Scientist: The target is a DUF2188 domain-containing protein from Gammaproteobacteria, possibly just one domain of it: MSPASTSPSLTPGEARTECVGYLALIWVGTRLPLKVLTSAAGHYIGTIDNEGPVSRESIEYFPSDEAATHALATGAWTQRLHP

The starting design is an 81-residue minibinder: ENMKRYRIVFLALDKNGNYYYLGPPALATSVKEIKELVEEAFKKAKEKGAKGLSFKLFNASEEELKEIEKYFKELYEKYLR

Computed backbone of the complex, before any changes:
């Protein structure tokens, strides 16, 4: 776990190692765990808080919750670098 | 540090009256980008036969929200009747 200081900075690789959303942190300013989320566009790896989904972190959409869950567990997904 | 970073989430209404997320959250840095995302959401909702559409918008001022709501209502008439 990387302790938050006054200006925490994570690379995409560091965010993946900590299982947190890279885009959620650097764009939204929120440190949130990676989760499988669902929409009509498909399943994706993203972040969510008490007000709803916050970011899509994976480039890929997955055809099922099971496929996305497997991808998250094995790391077989690609981190979006830009919103 | 006053960089505006908006987030918008669209929810569509199915024929049974249940809301579902139309897509993942979208990030934007201008009202113009938000408007583009709004129209894209209406096109997708129409393609999927949605009975309605709504949105949640984060980090917008009251003025910006009112501008987006006005545009949203105009497009609702155009795409969803």
């Amino acid at each position: 776990m990387s302790p938050a200081s006054t200006s925490p900075s994570l690379t995409p690789g560091e965010a993946r190692t900590e299982c947190v959303g890279y885009l959620a942190l650097i764009w939204v300013g929120t440190r949130l765990p990676l989760k499988v989320l669902t929409s009509a566009a498909g399943h994706y790896i993203g972040t969510i808080d008490n007000e709803g989904p916050v970011s899509r972190e994976s480039i890929e959409y997955f055809p099922s919750d099971e496929a996305a869950t497997h991808a998250l567990a094995t790391g077989a997904w690609t981190q979006r670098l830009h919103p | 540090e006053n960089m505006k970073r908006y987030r918008i989430v669209f929810l569509a209404l199915d024929k049974n009256g249940n809301y579902y997320y139309l897509g993942p959250p979208a990030l934007a840095t201008s009202v113009k980008e938000i408007k583009e995302l709004v129209e894209e959401a209406f096109k997708k909702a129409k393609e999927k036969g949605a009975k309605g559409l709504s949105f949640k918008l984060f980090n917008a001022s009251e003025e910006e929200l009112k501008e987006i709501e006005k545009y949203f209502k105009e497009l609702y008439e155009k795409y969803l009747r």

Where does it sit?

Colleague: Nothing is measured in a lab here; structures and effects alike are computed predictions. The binder's loop around Pro24 and Pro25 lies against the target's Tyr44, Tyr61 and Pro53 to Arg56. Nearby binder residues reach the target's Ser39 to Ala41, Glu51, Pro83 and the helical Ile26 and Trp27.

Scientist: Each round mutates the reference, the best binder so far. The first has Glu1 to Asp, Val9 to Ile, Leu22 to Pro and Ala28 to Val. Glu1 makes no steady contact, Val9 grazes target Pro53, Leu22 hydrogen-bonds backbone to backbone with target Ala41, and Ala28 grazes target Trp27. Would these disrupt binding?

Colleague: No, they are predicted to enhance it, and this becomes the reference. Ile9 packs against target Gly52 and Pro53, while Pro22 keeps the backbone bond. Fuller packing and a stiffer loop may help, though neither is isolated.

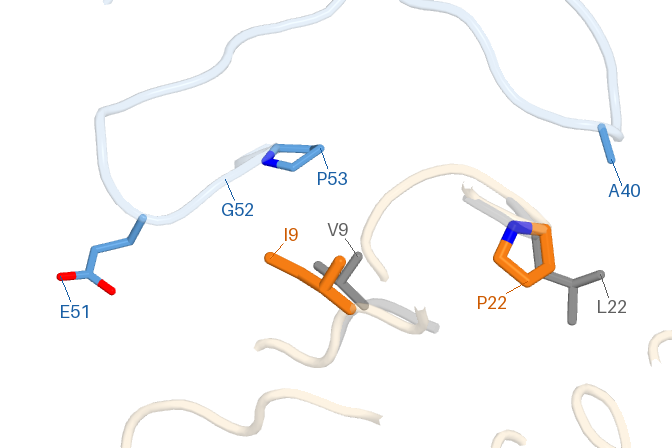
Leu22 to Pro and Val9 to Ile near target Ala40, Gly52 and Pro53, with old side chains gray, new ones orange and target residues blue. Each close-up shows one of several predicted models, with close polar atoms joined by dashes; the description keeps to bonds found in a majority of the models.

Scientist: Next, Arg5 to Ala, Arg7 to Lys, Ile9 to Asn and Phe58 to Leu. On the target, Arg5 bonds to Ile26's backbone and rests on Trp27, Arg7 bonds to Pro53's backbone and rests on Val54, Ile9 covers Gly52 and Pro53, and Phe58 meets Glu51. Is binding better or worse?

Colleague: Far worse, by prediction. Lys7 keeps the arginine's contacts, but Ala5 loses the hydrogen bond, polar Asn9 only skims Pro53, and Leu58 leaves Glu51. The smaller side chains probably cover too little.

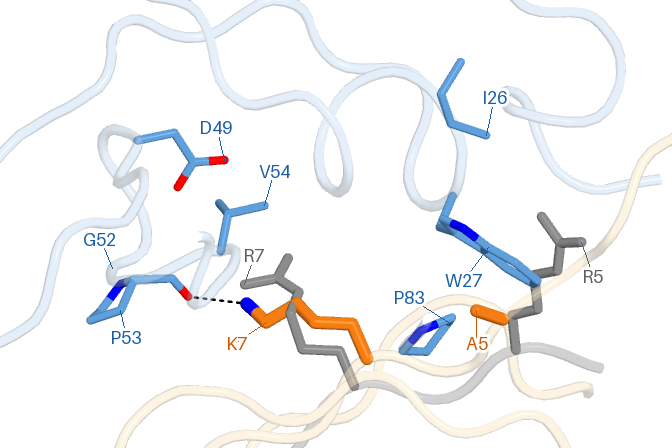
Arg7 to Lys and Arg5 to Ala near target Ile26, Trp27, Pro53 and Val54.

Scientist: Take Tyr21 to Leu, Pro22 to Trp, Gly23 to Phe and Pro24 to Met. Tyr21 touches target Ser39, Ala40 and Pro53, Pro22 bonds to Ala41, Gly23 brushes Ser39 and Ala41, and Pro24 nestles against Tyr44, Arg56 and Tyr61. Is this a poorer binder?

Colleague: Yes, predicted to be much poorer, with no reliable placement on the target. Swapping glycine and prolines for bulky residues likely distorts the loop.

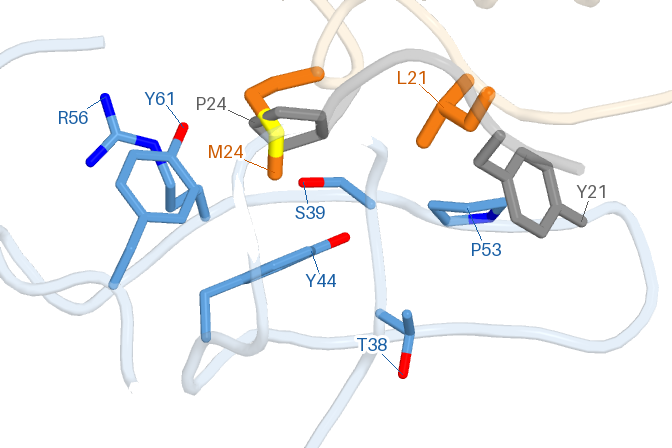
Pro24 to Met and Tyr21 to Leu near target Ser39, Tyr44, Pro53 and Tyr61.

Scientist: Do Tyr21 to Gln, Pro22 to Leu, Leu27 to Ile and Ser54 to Met leave binding unchanged? Tyr21 and Pro22 bond to the target backbone, Leu27 packs against target Trp27 and Pro83, and Ser54 has no steady partner.

Colleague: No, predicted binding drops sharply. Gln21 keeps the tyrosine's contacts and adds a hydrogen bond to target Tyr44. But Leu22 loses the Ala41 bond, Ile27 trades Trp27 for target Val28, and binder Arg5 and Ile9 release Ile26 and Gly52. The new bond apparently cannot compensate.

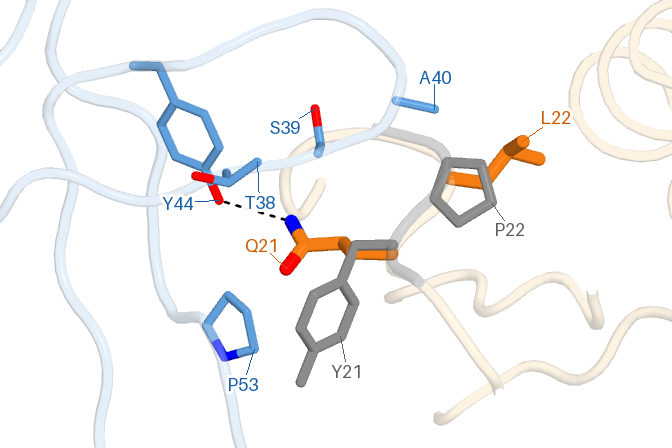
Tyr21 to Gln and Pro22 to Leu near target Ser39, Ala40, Tyr44 and Pro53.

Scientist: Now Tyr21 to Gln and Pro22 to Leu come with Val38 to Leu and Tyr71 to Lys, both at helix positions off the interface. Does this variant hold on more tightly?

Colleague: Seemingly not; its modelled grip loosens greatly. Gln21 again reaches target Tyr44, and the Ala41 bond and Gly52 packing again vanish. The shared pair is the likely culprit.

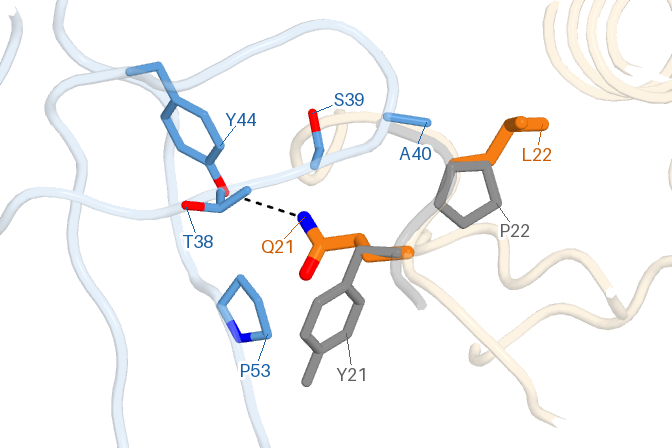
Tyr21 to Gln and Pro22 to Leu beside target Thr38, Ser39, Ala40 and Tyr44.

Scientist: Would Pro22 to Leu, Leu27 to Ile, Phe42 to Leu and Phe58 to Ile disrupt binding? Their old target partners are Ala41, Trp27 with Pro83, none, and Glu51, respectively.

Colleague: No, predicted binding looks undisturbed, and the reference stays. The Ala41, Pro83 and Ile26 contacts weaken or go, but Ile58 still meets Glu51, and binder Arg7 gains salt bridges to target Asp49 and Glu51, perhaps offsetting the losses. Since Leu22 is tolerated here, suspicion for the previous two rounds shifts toward losing Tyr21's ring.

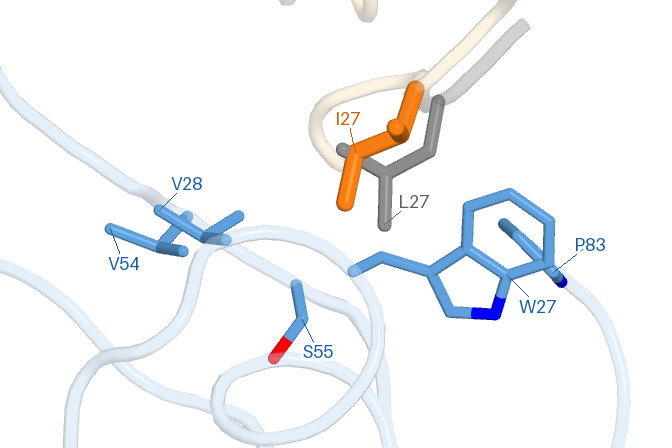
Leu27 to Ile near target Trp27, Val28 and Pro83.

Scientist: Consider Arg5 to Lys, Arg7 to Leu, Pro25 to Leu and Leu27 to Lys. Both arginines bond to the target backbone, Pro25 lies on target Pro53, Val54 and Ser55, and Leu27 on Trp27 and Pro83. Better or worse?

Colleague: Much worse in the prediction, with no dependable pose. Leucine cannot make Arg7's side-chain hydrogen bond, and Lys27 would put charge on a greasy patch.

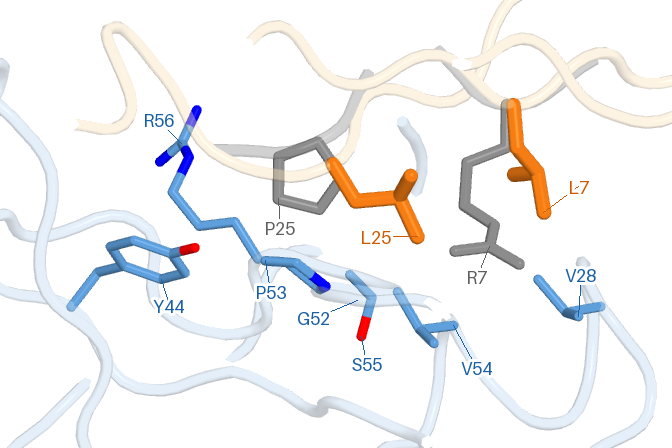
Pro25 to Leu and Arg7 to Leu, overlaid on the reference pose near target Pro53, Val54 and Ser55.

Scientist: Is a variant with Arg5 to Lys, Val28 to Ala, Val38 to Leu and Lys56 to Asp a poorer binder? Arg5 and Val28 touch target Trp27, the latter faintly. Val38 is off the interface, and Lys56 forms a salt bridge and backbone hydrogen bond with target Glu51.

Colleague: Yes, far poorer as modelled, and its position is uncertain. Asp56 would face Glu51 with a like charge, plausibly repelling it.

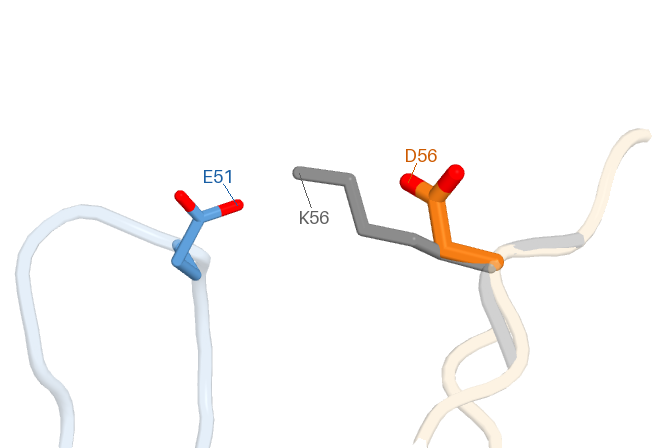
Lys56 to Asp, overlaid on the reference pose beside target Glu51.

Scientist: Do Arg5 to Lys, Arg7 to Tyr, Leu27 to Ile and Phe58 to Leu leave binding unchanged? Between them, the old residues touch target Ile26, Trp27, Glu51, Pro53, Val54 and Pro83.

Colleague: No, predicted binding falls steeply. Tyr7 and Ile27 keep their predecessors' contacts, but Lys5 drops Ile26 and Leu58 drops Glu51. Packing on target Gly52 and Ser39 also goes, suggesting a generally looser fit.

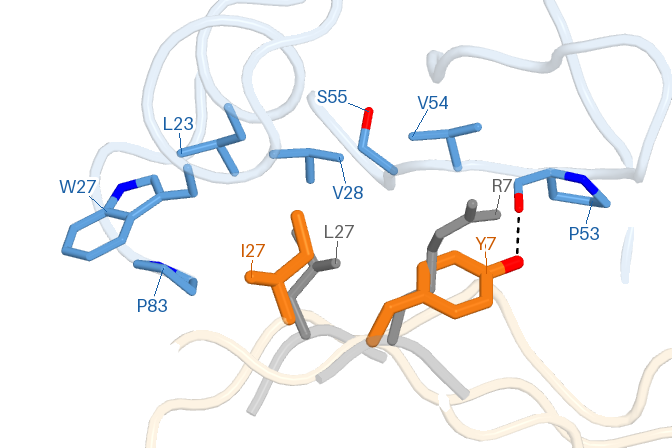
Leu27 to Ile and Arg7 to Tyr near target Trp27, Pro53, Val54 and Pro83.

Scientist: Next come Ile9 to Thr, Pro24 to Ser, Pro25 to Met and Lys48 to Met. Ile9 and Pro25 share target Pro53, Pro24 sits against Tyr44, Arg56 and Tyr61, and Lys48 touches Ala40. Is the hold tighter?

Colleague: Seemingly not; the predicted grip is far looser, with no convincing pose. Losing both prolines probably frees a loop they held in shape.

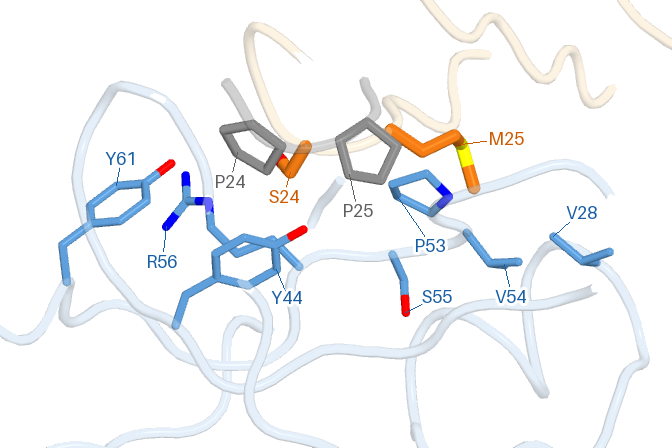
Pro25 to Met and Pro24 to Ser near target Tyr44, Pro53, Arg56 and Tyr61.

Scientist: Would Arg7 to Ala, Tyr21 to Phe, Pro24 to Ile and Phe58 to Lys disrupt binding? Arg7 and Tyr21 both contact target Pro53, Pro24 meets the two target tyrosines, and Phe58 leans on Glu51.

Colleague: Yes, severe disruption is predicted, and no clear pose emerges. Phe21 keeps a ring, so I suspect truncating Arg7 or replacing Pro24 more.

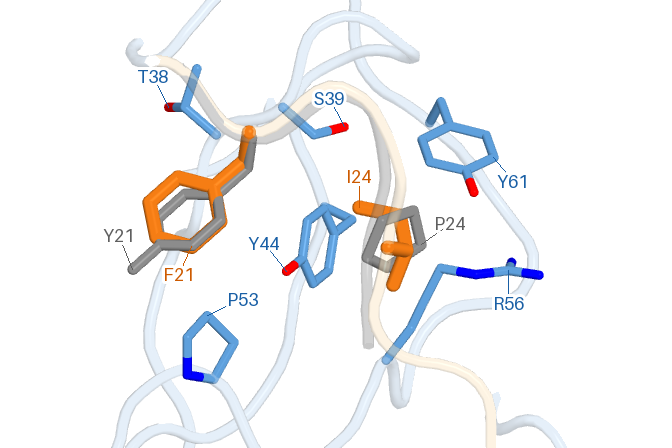
Pro24 to Ile and Tyr21 to Phe, overlaid on the reference pose near target Ser39, Tyr44 and Tyr61.

Scientist: Take Pro22 to Thr, Pro24 to Leu, Leu27 to Tyr and Lys48 to Glu, at positions touching target Ala41, Tyr44, Trp27 and Ala40, respectively. Tell me whether binding ends up better or worse.

Colleague: Far worse, computationally, again without a trustworthy pose. Hydrophobicity alone may not replace Pro24's compact ring, and Tyr27 could crowd target Trp27.

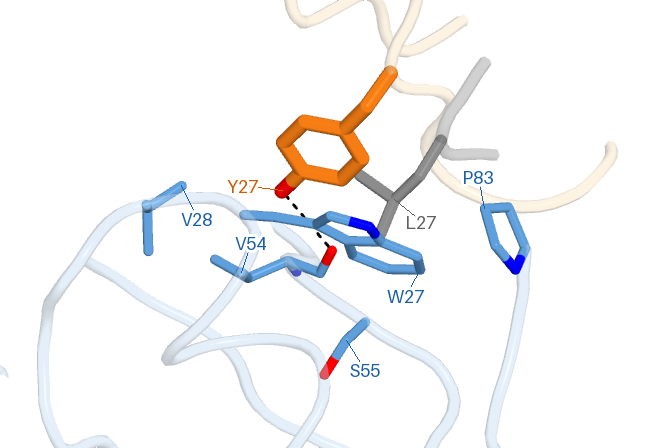
Leu27 to Tyr near target Trp27, Ser55 and Pro83.

Scientist: Leu11 to Ile is in the first strand; Leu37 to Asn, Phe42 to Leu and Lys44 to Asn are in the first helix. None of the old residues steadily touches the target. Is this a poorer binder?

Colleague: No, it is predicted to be better and becomes the reference. The new residues make no steady contact either. However, binder Tyr6 gains a backbone hydrogen bond to target Trp27, Arg7 a salt bridge to Asp49, and Leu27 packing on Ser55, while Lys48 leaves Ala40. Perhaps the fold settles differently, but no single mutation can be credited.

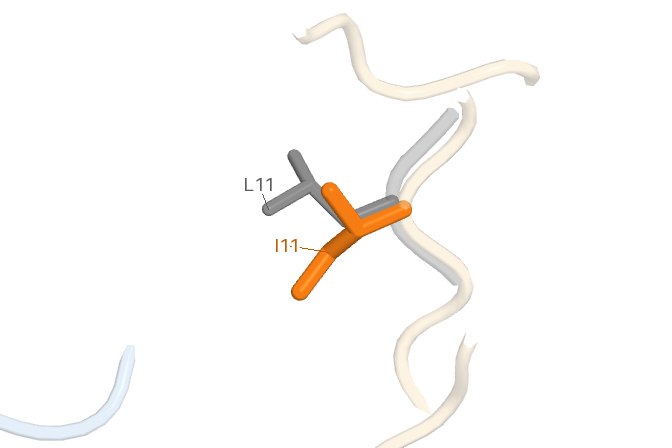
Leu11 to Ile, with no target residue close enough to draw.

Scientist: Do Asn18 to Lys, Leu27 to Ile, Val28 to Ala and Glu69 to Tyr leave binding unchanged? Leu27 packs against target Trp27, Ser55 and Pro83, Val28 grazes Trp27, and the others lack steady partners.

Colleague: No, predicted binding goes down. Ile27 swaps Ser55 for target Val28, Ala28 loses touch, and binder Tyr6's bond to Trp27 disappears. The strand may sit less snugly.

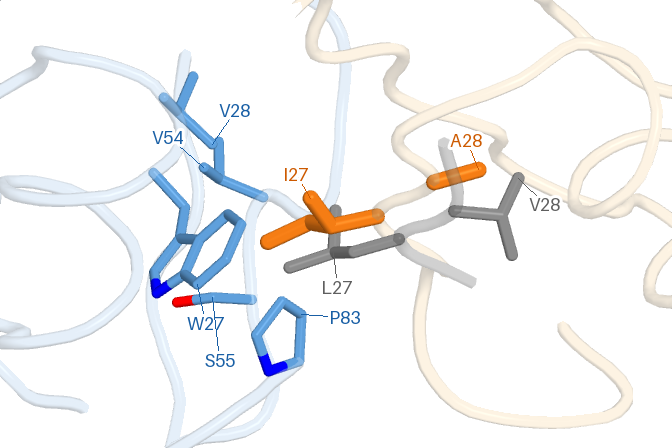
Leu27 to Ile and Val28 to Ala near target Trp27, Val28 and Ser55.

Scientist: With Pro24 to Asn, Leu27 to Ile, Val28 to Ile and Lys56 to Val, is the hold tighter? Pro24 contacts the target tyrosines, Leu27 and Val28 border Trp27, and Lys56 pairs with Glu51.

Colleague: Seemingly not; the modelled hold is much weaker and the pose unresolved. Losing the proline ring and the salt bridge could each contribute.

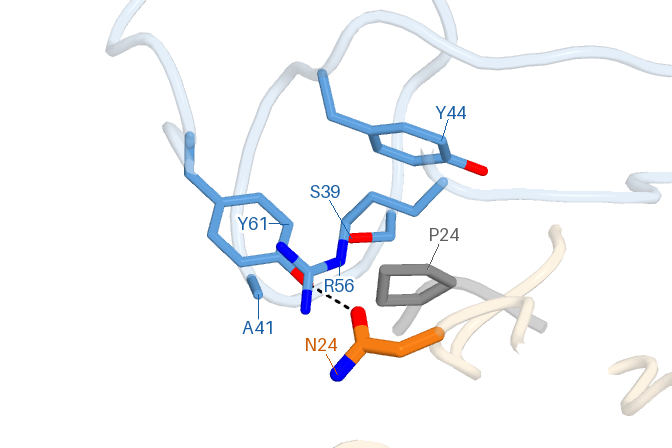
Pro24 to Asn near target Tyr44, Arg56 and Tyr61.

Scientist: Would Arg5 to Lys, Tyr6 to Phe, Leu27 to Val and Phe58 to Arg disrupt binding? The first three contact target Trp27, and Phe58 rests on Glu51.

Colleague: Yes, badly, according to the prediction. Arg58 gains a salt bridge to Glu51, but Lys5 shifts to Pro83, Phe6 loses the backbone bond and Val27 loses Ser55. Binder Arg7 also lets go of Asp49, Pro53 and Val54, which likely outweighs the gain.

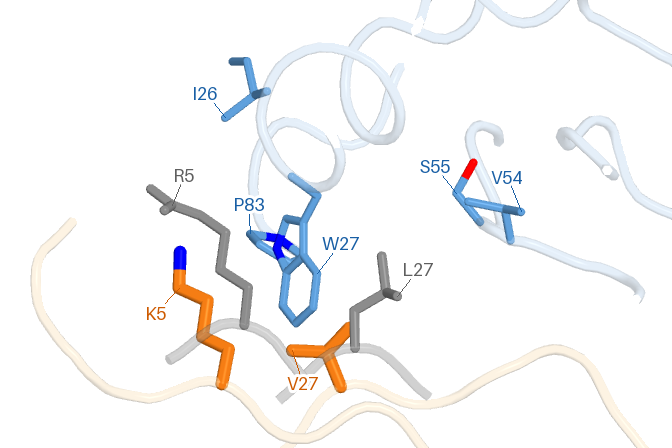
Leu27 to Val and Arg5 to Lys near target Trp27, Ser55 and Pro83.

Scientist: Now Tyr6 to Asp, Tyr20 to Asp, Val28 to Tyr and Lys56 to Phe. Tyr6 and Val28 adjoin target Trp27, Tyr20 covers Ala40, and Lys56 bridges to Glu51. Better or worse?

Colleague: Predicted to be far worse, with no settled pose. Aspartates tend to suit strands poorly, and phenylalanine cannot form a salt bridge.

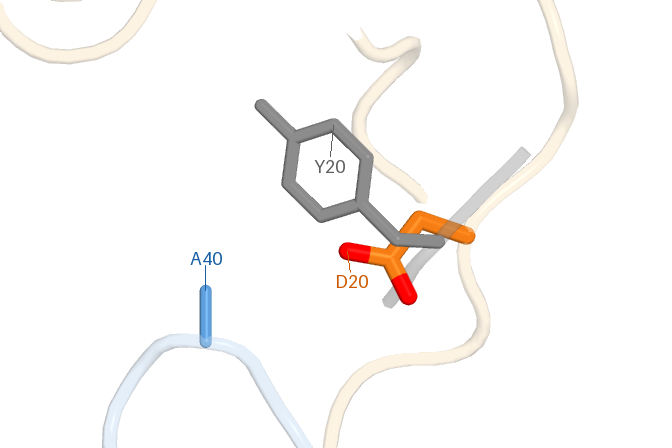
Tyr20 to Asp, overlaid on the reference pose beside target Ala40.

Scientist: Do Arg5 to His, Tyr6 to Gln, Arg7 to Glu and Lys56 to Arg make a poorer binder? Arg5 and Tyr6 contact target Trp27, while Arg7 and Lys56 pair with Asp49 and Glu51.

Colleague: Yes, a much poorer one is expected, and it cannot be placed reliably. Arg56 preserves the binder's charge there, but Glu7 would probably be repelled by the acidic target loop.

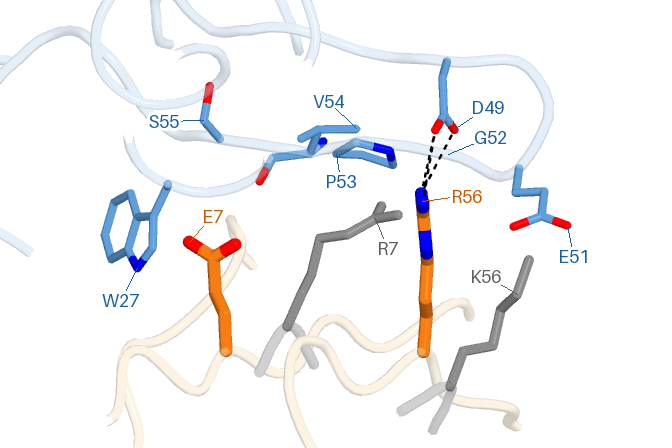
Arg7 to Glu and Lys56 to Arg near target Asp49, Glu51 and Pro53.

Scientist: Do Arg5 to Ile, Tyr6 to Lys, Tyr21 to His and Leu27 to Gly leave binding unchanged? Tyr21 touches target Ser39, Ala40 and Pro53, and the others all meet Trp27.

Colleague: No, predicted binding drops heavily. Ile5 packs against Trp27 and Pro83, but Lys6 loses the backbone bond, His21 loses Ser39, and Gly27 hardly reaches the target. Binder Arg7's bridge to Asp49 goes too. Removing the leucine likely leaves a gap.

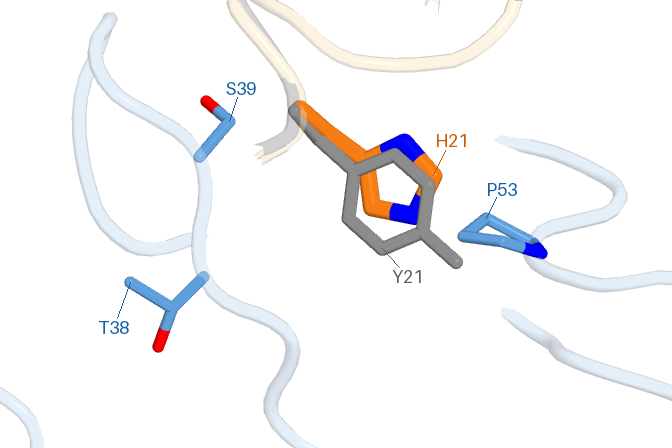
Tyr21 to His near target Thr38, Ser39 and Pro53.

Scientist: Which design comes out best overall?

Colleague: The one carrying the mutations from rounds one and thirteen. Its modelled interface is confident, and it is predicted to bind far better than the start: DNMKRYRIIFIALDKNGNYYYPGPPALVTSVKEIKENVEEALKNAKEKGAKGLSFKLFNASEEELKEIEKYFKELYEKYLR

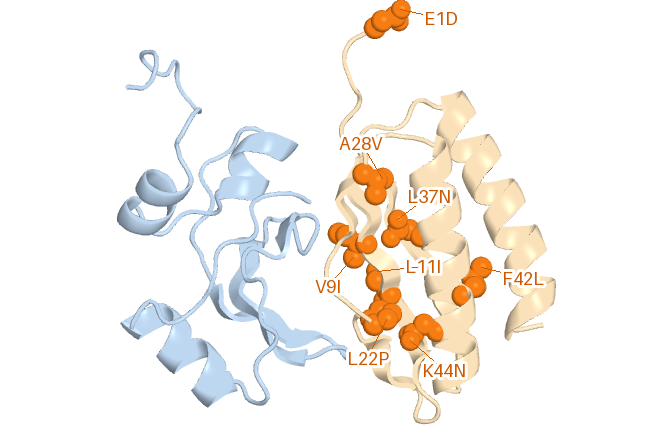
The final complex, with the target pale blue, the binder pale orange and side chains that differ from the start as orange spheres.

Scientist: What does this target want from a binder?

Colleague: Mutations always come in groups, so each preference is an inference. The predictions favor a firm loop, with Pro24 against target Tyr44, Arg56 and Tyr61, and Pro25 along Pro53 to Ser55. Every variant replacing either proline loses a reliable pose. Beside them, they favor Tyr21's ring on target Ser39 and Pro53, backbone bonds to Ala40 and Ala41, and hydrophobic Ile9 over Gly52 and Pro53.

They also favor positive Arg7 and Lys56 facing target Asp49 and Glu51, with Arg5, Tyr6's backbone and Leu27 around target Trp27. Binder positions 22 and 58 look more forgiving, and changes off the interface can help. The predictions argue against acids at binder positions 7 and 56, shrinking Ile9 or Leu27, and gaining one polar contact at the expense of the surrounding packing.